The starting design is a 64-residue helical minibinder that lays its second and third helices across the strands of its target, a DUF6841 domain-containing protein from Mycobacteriaceae.

Target: MPLDADSVDRWIAEYLGTFAACARGEVDMATLLPYYGVPLIFTSADGVTTVMTDDEAAAVIQSLIDGLRANGYHRTEVLHPEVTMLNSSSAVYRAAMSRRNSQNEEIDCPTVTYIVTDDVAGPRIVLLAAG

Starting binder: MSRRRRAYRRIRRALRELFGETDERELDRLAEALVDSIPSDPEALERALGVLLRALEIRRRARR

The predicted pose of the binder on its target:
């Protein structure tokens, strides 16, 4: 099934809700992991990590969640989202991601870029850049 | 040619190989965004994109 900008937008919104629910302990990591592809490229100002297995993905994502929970993370508010189709099976999602605590105070607001590709079982994030 | 400009061109080429022909403006924007996200080591990003490309090629062949 080909991707389009509207479906990518809705899918990323679903992913962000699932991520937040997982971070709050309401959803298992096993429910979150299918949103990611392998290999997964994770980049930040500190460097590039290439995740080659599902076990590695679980560990990396859990570490990210643990760091956010230590800062009181509750949910993500998306600011100024932009979806750009690269082709019928690939898209770029870019937005400012205001991470909020349980009192709705902003913890941080990085700009995040996702590359989403279509797979046999549906879309997958294959690159996540937080800059 | 500056180091950043060389990195931009290499990453843009890798993205074109990954995703095929697409709008050149969108490739430019994506390449800039990715280079900006990792100013200290764009060569590592280029290598990672190469790994992703090889993995996707293997999956395509296996599915055929």
């Amino acid at each position: 099934m080909p991707l389009d900008a509207d479906s990518v937008d809705r899918w990323i919104a679903e992913y962000l809700g699932t991520f937040a629910a997982c971070a709050r302990g309401e959803v298992d990591m096993a429910t979150l992991l299918p949103y990611y592809g392998v290999p997964l490229i994770f980049t930040s100002a500190d460097g590039v990590t290439t995740v080659m297995t599902d076990d590695e993905a679980a560990a990396v994502i859990q570490s990210l969640i643990d760091g956010l929970r230590a800062n009181g993370y509750h949910r993500t508010e998306v600011l100024h989202p932009e979806v750009t189709m690269l082709n019928s099976s690939s898209a770029v999602y870019r937005a400012a991601m205001s991470r909020r605590n349980s009192q709705n105070e902003e913890i941080d607001c990085p700009t995040v870029t996702y590359i989403v590709t279509d797979d046999v079982a549906g879309p997958r994030i294959v690159l996540l850049a937080a800059g | 040619m500056s180091r950043r400009r060389r990195a931009y061109r290499r990453i843009r080429r890798a993205l074109r190989e990954l995703f095929g022909e697409t709008d050149e403006r969108e490739l430019d924007r994506l390449a800039e965004a990715l280079v900006d996200s990792i100013p200290s080591d764009p060569e590592a990003l280029e290598r990672a994109l190469g790994v992703l490309l090889r993995a996707l090629e293997i999956r395509r062949r296996a599915r055929r």

Every structure here is a computer model, and every effect on binding is predicted from those models rather than measured.

In the loop before helix 2, the binder's F19 nestles against target L86, S90 and I115. Along helix 2, binder L30 and L34 cover target V92, I115 and L127, binder R29 forms a salt bridge with target E82, and binder S37 hydrogen-bonds to target T43 and A45. Helix 3 rests on a greasy stretch of the target that includes P39, I41 and V48.

Trial 1 makes the binder substitutions F19Y and R59Q. Besides its packing, F19 has a backbone hydrogen bond to target N87, while R59 bonds to the backbone of target V38. Predicted binding deteriorates. The tyrosine keeps the packing but loses the hydrogen bond, and the shorter glutamine finds no lasting partner. Either loss could be responsible.

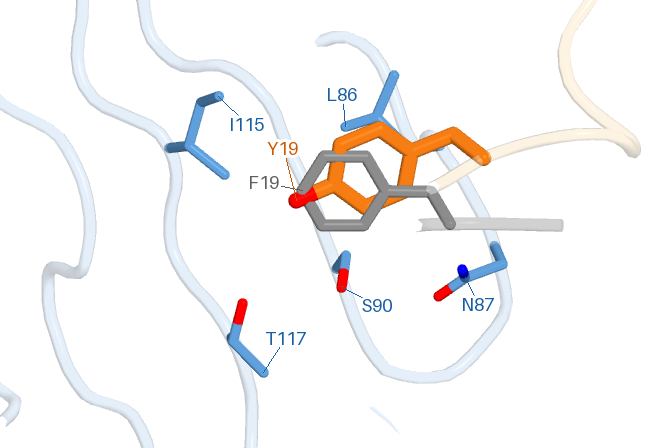
F19Y beside target L86, N87, S90 and I115, with the old side chain in gray, the new one in orange and the target's residues in blue. Each close-up shows one of several predicted models, with close polar atoms joined by dashes; some don't hold up in repeat predictions, and the text doesn't count them.

Trial 2 returns to the start and tries L52W, at a leucine touching target I41 and V126. With this substitution, modelled affinity slips. The tryptophan keeps those neighbors and adds packing and a hydrogen bond with target P39, but binder R63 leaves target V120. The big ring may cost more to accommodate than its new contacts repay.

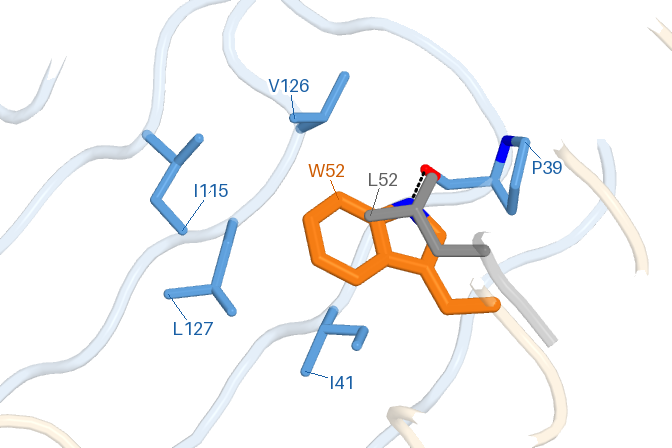
L52W with target P39, I41 and V126.

Trial 3 pairs G20P in the loop with R47E in helix 3, neither site being in steady contact with the target. The pair pushes predicted binding upward and becomes the incumbent, the best design so far and the base for the next substitutions. The new residues also stay off the target, while binder A33 gains target R94 and binder F19 loses its bond to target N87. These contacts don't explain the gain, though proline may stiffen the loop.

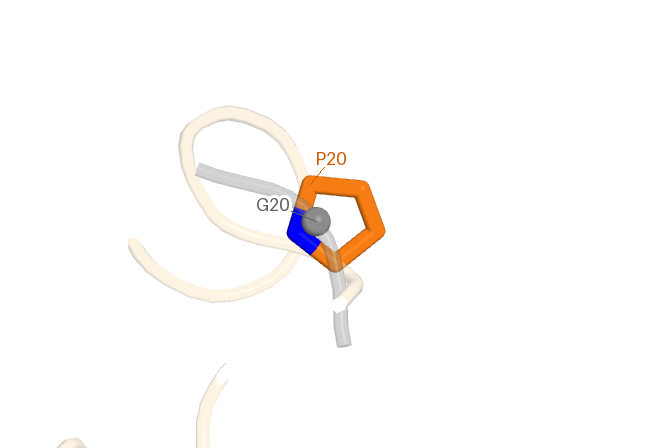
G20P, with no target residue near enough to draw.

Trial 4 is F19A, at the ring lying against target L86, S90 and I115. It is predicted to make the binder far less potent than the incumbent, and the model can no longer place it reliably. A methyl group probably leaves too much of this largely hydrophobic patch uncovered.

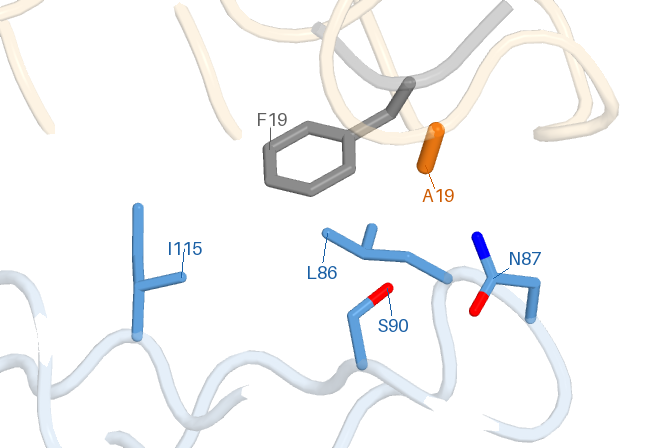
F19A with target L86, S90 and I115.

Trial 5 combines E21Y and A44F. The glutamate grazes target L86 and N87, and the alanine sits on target V48. In the model, this mutant looks like a big step backward. No convincing binding arrangement emerges, so it is unclear which new ring is the trouble.

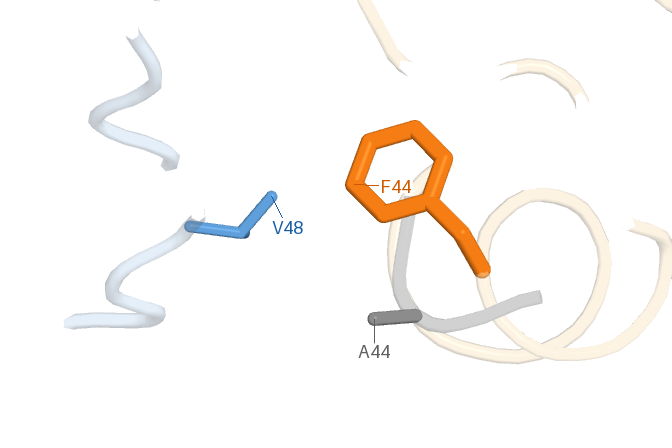
A44F beside target V48.

Trial 6 makes P39E and A48L, at a binder proline resting on target A45 and an alanine resting on target I41. Computed binding deteriorates sharply, with no dependable pose. A floppier loop or crowding under helix 3 could each account for that.

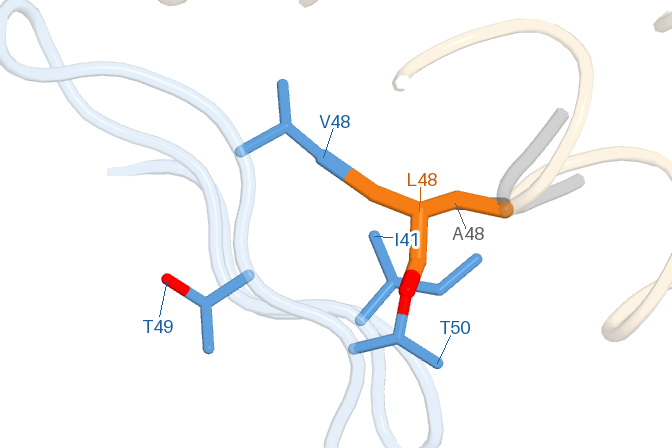
A48L with target I41, V48 and T50.

Trial 7 tries A44D, again at the alanine on target V48. Here predicted affinity climbs, and the substitution joins the incumbent. The aspartate still touches that valine. Binder S37 gains a backbone bond with target S44 and packing on target A129, while binder A33 and L49 let go of target R94 and I41, respectively. The benefit may be indirect, through better seating of the end of helix 2.

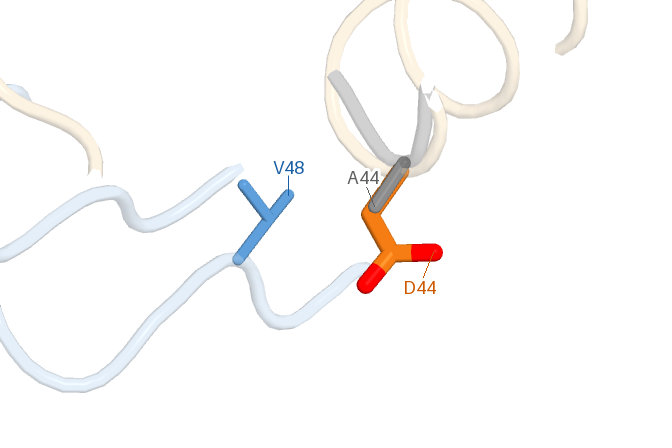
A44D beside target V48.

Trial 8 brings D36Y and A55L. The aspartate only brushes target G131, and the alanine leans on target P39. Together they push expected binding steeply downward, and the binder has no clear placement. Leucine may be too bulky where helix 3 meets the target, but the tyrosine cannot be excluded.

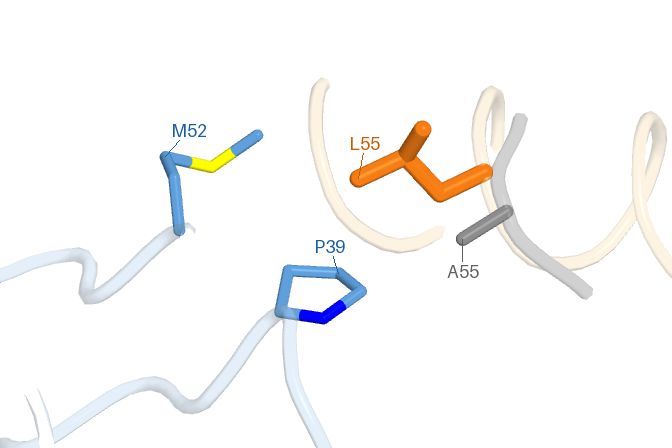
A55L with target P39 and M52.

Trial 9 pairs A48L with L52F. Both old residues touch target I41, and the leucine also reaches target V126. The prediction is a much less potent binder, without a trustworthy pose. Enlarging side chains a turn apart plausibly overfills this face of the helix.

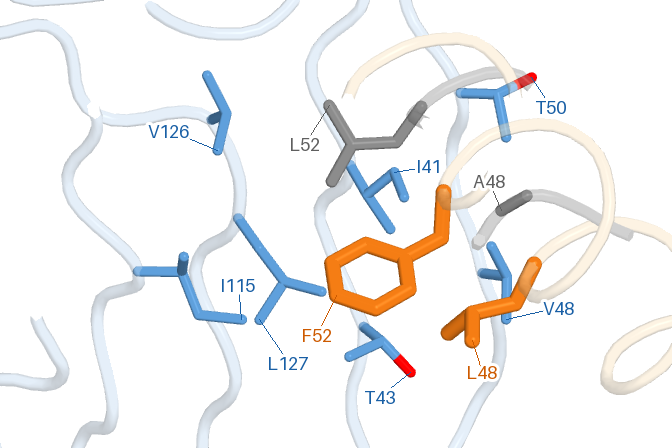
L52F and A48L with target I41, V48 and V126.

Trial 10 makes I38L, at a loop residue on target T43, and V51A, at a valine on target P39 and M52. This mutant looks like an improvement in predicted binding, and both substitutions are carried forward. The new leucine keeps its place, but the contacts of helix 3 rearrange. Binder A51 and L52 now meet target V48 in place of binder D44, and binder A55 takes over target I41 from binder A48 and L52. Binder S37 also gains a backbone bond with target A45. A smaller residue at 51 may let the helix settle differently, though neither substitution is tested alone.

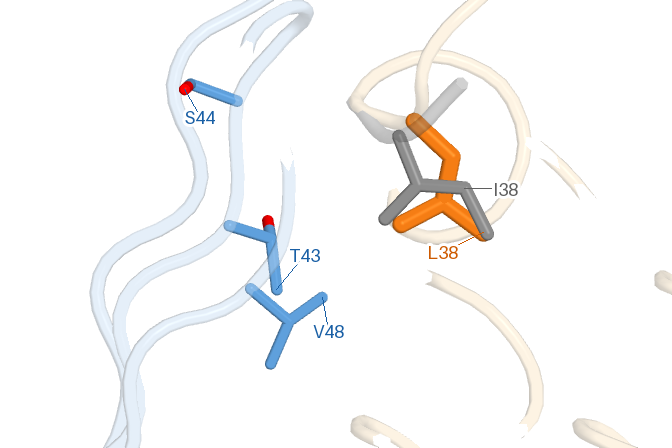
I38L with target T43, S44 and V48.

Trial 11 is T22A, at a threonine that touches target L86 and hydrogen-bonds to its backbone. Predicted binding remains comparable, so the incumbent stays. Alanine retains the packing, and binder A48 picks up target G47. The threonine's bond seems to add little, perhaps because water can replace it.

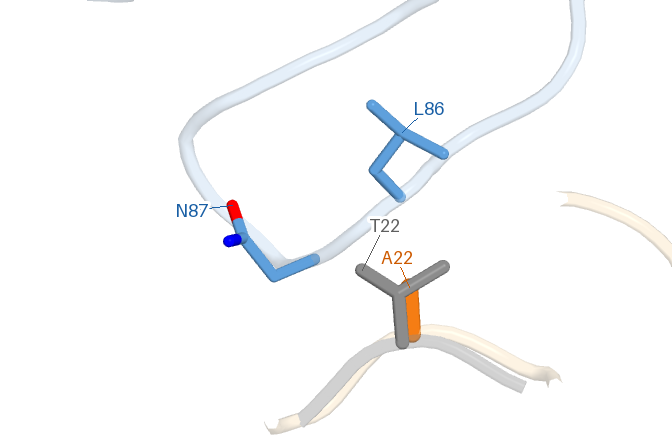
T22A with target L86 and N87.

Trial 12 combines F19Y and T22A. Both old residues contact target L86, and the ring also covers target S90 and I115. Modelled affinity is preserved, and neither substitution is kept. Tyrosine holds the same patch, while the alanine touches target L86 and bonds to it backbone to backbone. This tolerance hints that R59Q was the costly part of trial 1, although the surrounding design has since changed.

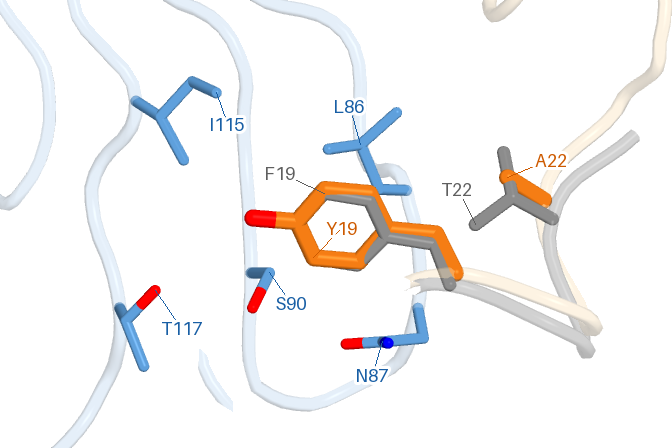
F19Y and T22A with target L86, S90 and I115.

Trial 13 tests A48L alone, at an alanine that now just skims target G47 and V48. It pushes predicted binding far downward, leaving no reliable pose. Light contact need not mean spare room: helix 3 probably passes too close to the target here to take a leucine comfortably.

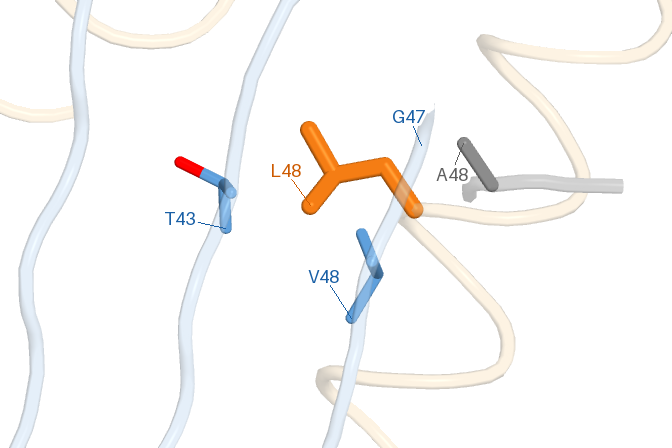
A48L laid onto the earlier design's pose, with target T43, G47 and V48.

Trial 14 makes E21G and G50E. The glutamate is in glancing contact with target N87, and the glycine has no regular partner. The pair is expected to leave the binder about as potent as the incumbent, which stays. Neither new residue engages the target, suggesting that both positions are peripheral.

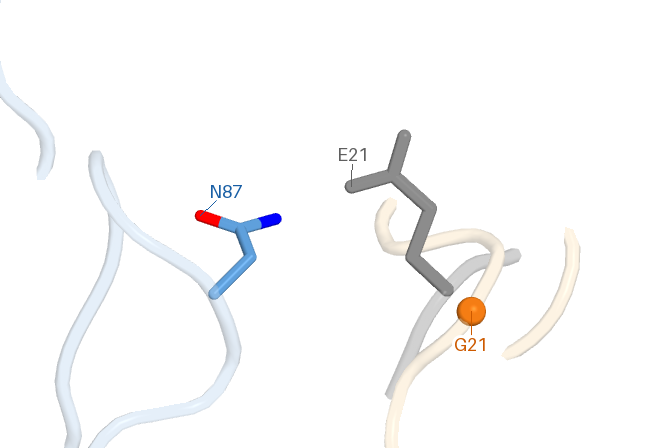
E21G beside target N87.

Trial 15 couples E26A, at a glutamate lying on target T84, with A48L, at the alanine near target G47 and V48. The mutant looks like a large step backward in computed binding. Binder A26 only grazes target T84 to L86, and binder L48 grazes target I41 and V48. Binder A33 and E47 gain contacts, but binder S37 loses its bonds to target T43 and S44, and binder F19 leaves target S90. Given trial 13, the leucine could explain the drop by itself.

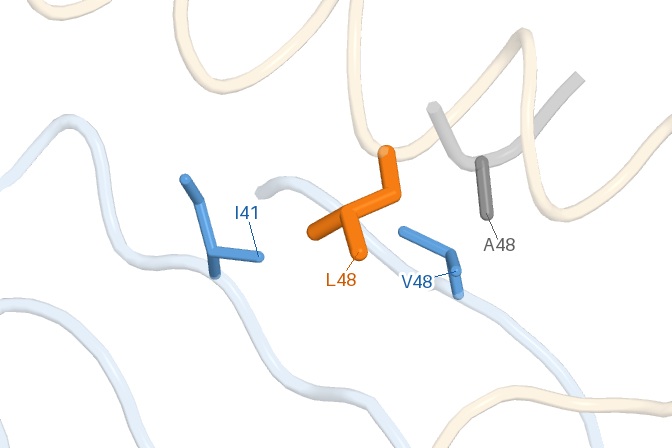
A48L with target I41 and V48, the old binder laid onto the new pose.

Trial 16 joins F19Y, at the ring on target L86, S90 and I115, to A48L beside target G47 and V48. Predicted binding deteriorates badly. The leucine now presses on target V48, and binder A51 moves from there to target I41. The tyrosine keeps only target L86, and binder S37 loses its backbone bonds. Bulk at 48 seems to disturb even distant contacts.

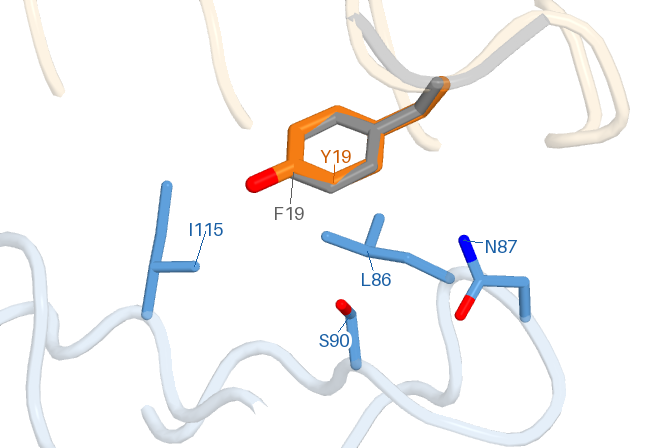
F19Y with target L86, S90 and I115.

Trial 17 makes A48L and A55V, at the alanine skimming target G47 and V48 and the one seated on target I41 and T50. Expected affinity plunges, and the model settles on no clear arrangement. Since A48L does this alone, the valine's effect is unknown.

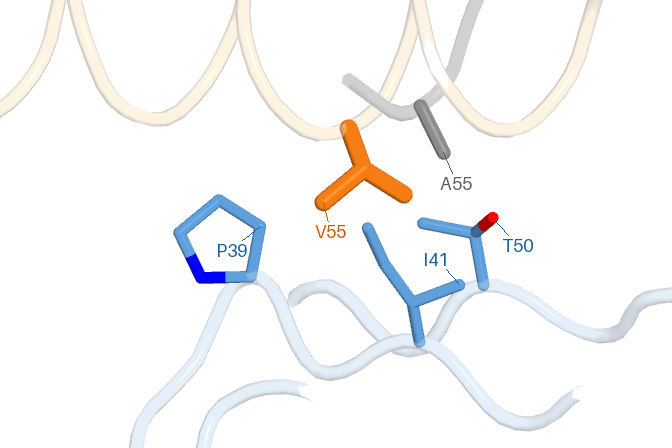
A55V laid onto the earlier design's pose, with target P39, I41 and T50.

Trial 18 tries P39N and R54M. The binder's proline lies against target A45 and G47, while the arginine has no consistent contact. The pair drives predicted binding a long way down. Asparagine keeps only target A45, methionine stays unengaged, and the binder shifts. Helix 3 recovers some older contacts, but binder S37 loses target S44 and A129, and binder L38 loses target T43. The proline may be holding this loop in shape, though R54M could contribute.

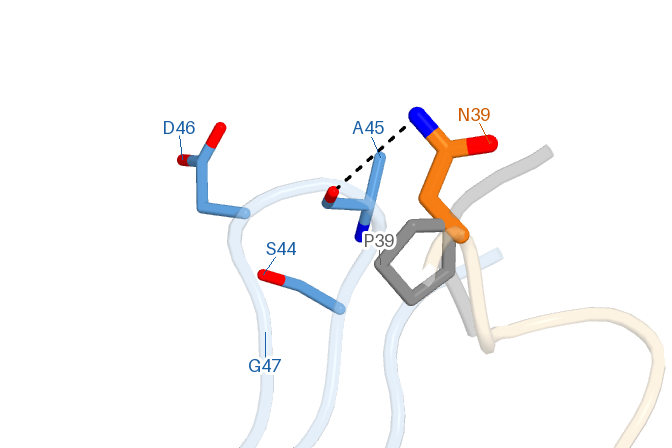
Binder P39N with target S44, A45, D46 and G47.

Trial 19 combines S37M and A48W. The serine hydrogen-bonds to target T43, pairs its backbone with target S44 and A45, and touches target A129, while the alanine brushes target G47 and V48. The substitutions are predicted to render the binder far less potent, with no credible pose. Methionine lacks the serine's hydroxyl and tryptophan is larger still than leucine, so either might be enough.

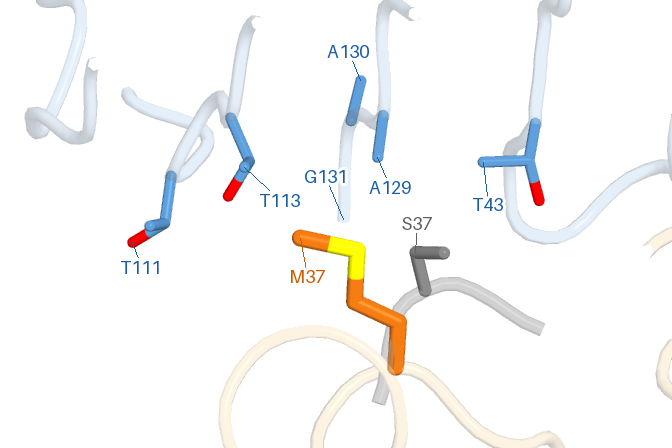
S37M with target T43, T113 and A129.

The best design overall is the incumbent from trial 10, carrying G20P, I38L, A44D, R47E and V51A. It is predicted to bind far better than the start, and its interface is modelled with confidence.

Final binder: MSRRRRAYRRIRRALRELFPETDERELDRLAEALVDSLPSDPEDLEEALGALLRALEIRRRARR

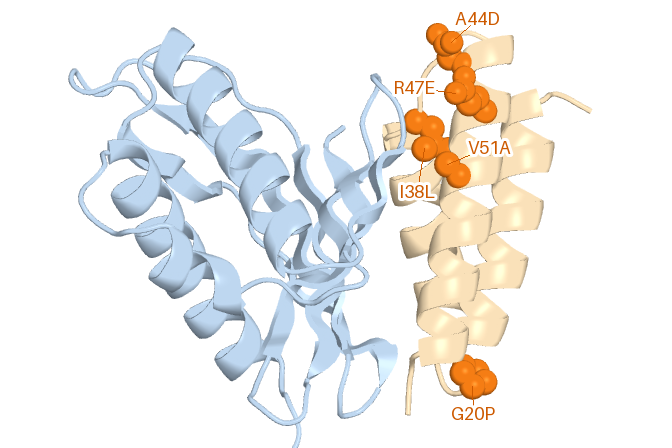
The whole final complex, with the target in pale blue, the binder in pale orange and the side chains that differ from the start as orange spheres.

For this target, the predictions favor an aromatic ring at binder position 19 over target L86, S90 and I115. Tyrosine can stand in for phenylalanine, but alanine is very costly. The best model also keeps binder L30 and L34 on the hydrophobic strands and binder R29 paired with target E82, though these are never varied. Binder position 22 can do without its hydroxyl.

At the end of helix 2, the favored binder has a small, hydrogen-bonding S37 followed by L38 and P39, fitted against target T43 to G47. On helix 3, it has aspartate at 44, alanines at 48, 51 and 55, and leucine at 52, giving a low profile across target I41, V48 and T50. Binder R59 reaches the target backbone at V38 and P39. The main thing to avoid is added bulk on that face of helix 3: tryptophan at 52 lowers predicted binding, and every variant that enlarges A48 is predicted to bind far worse.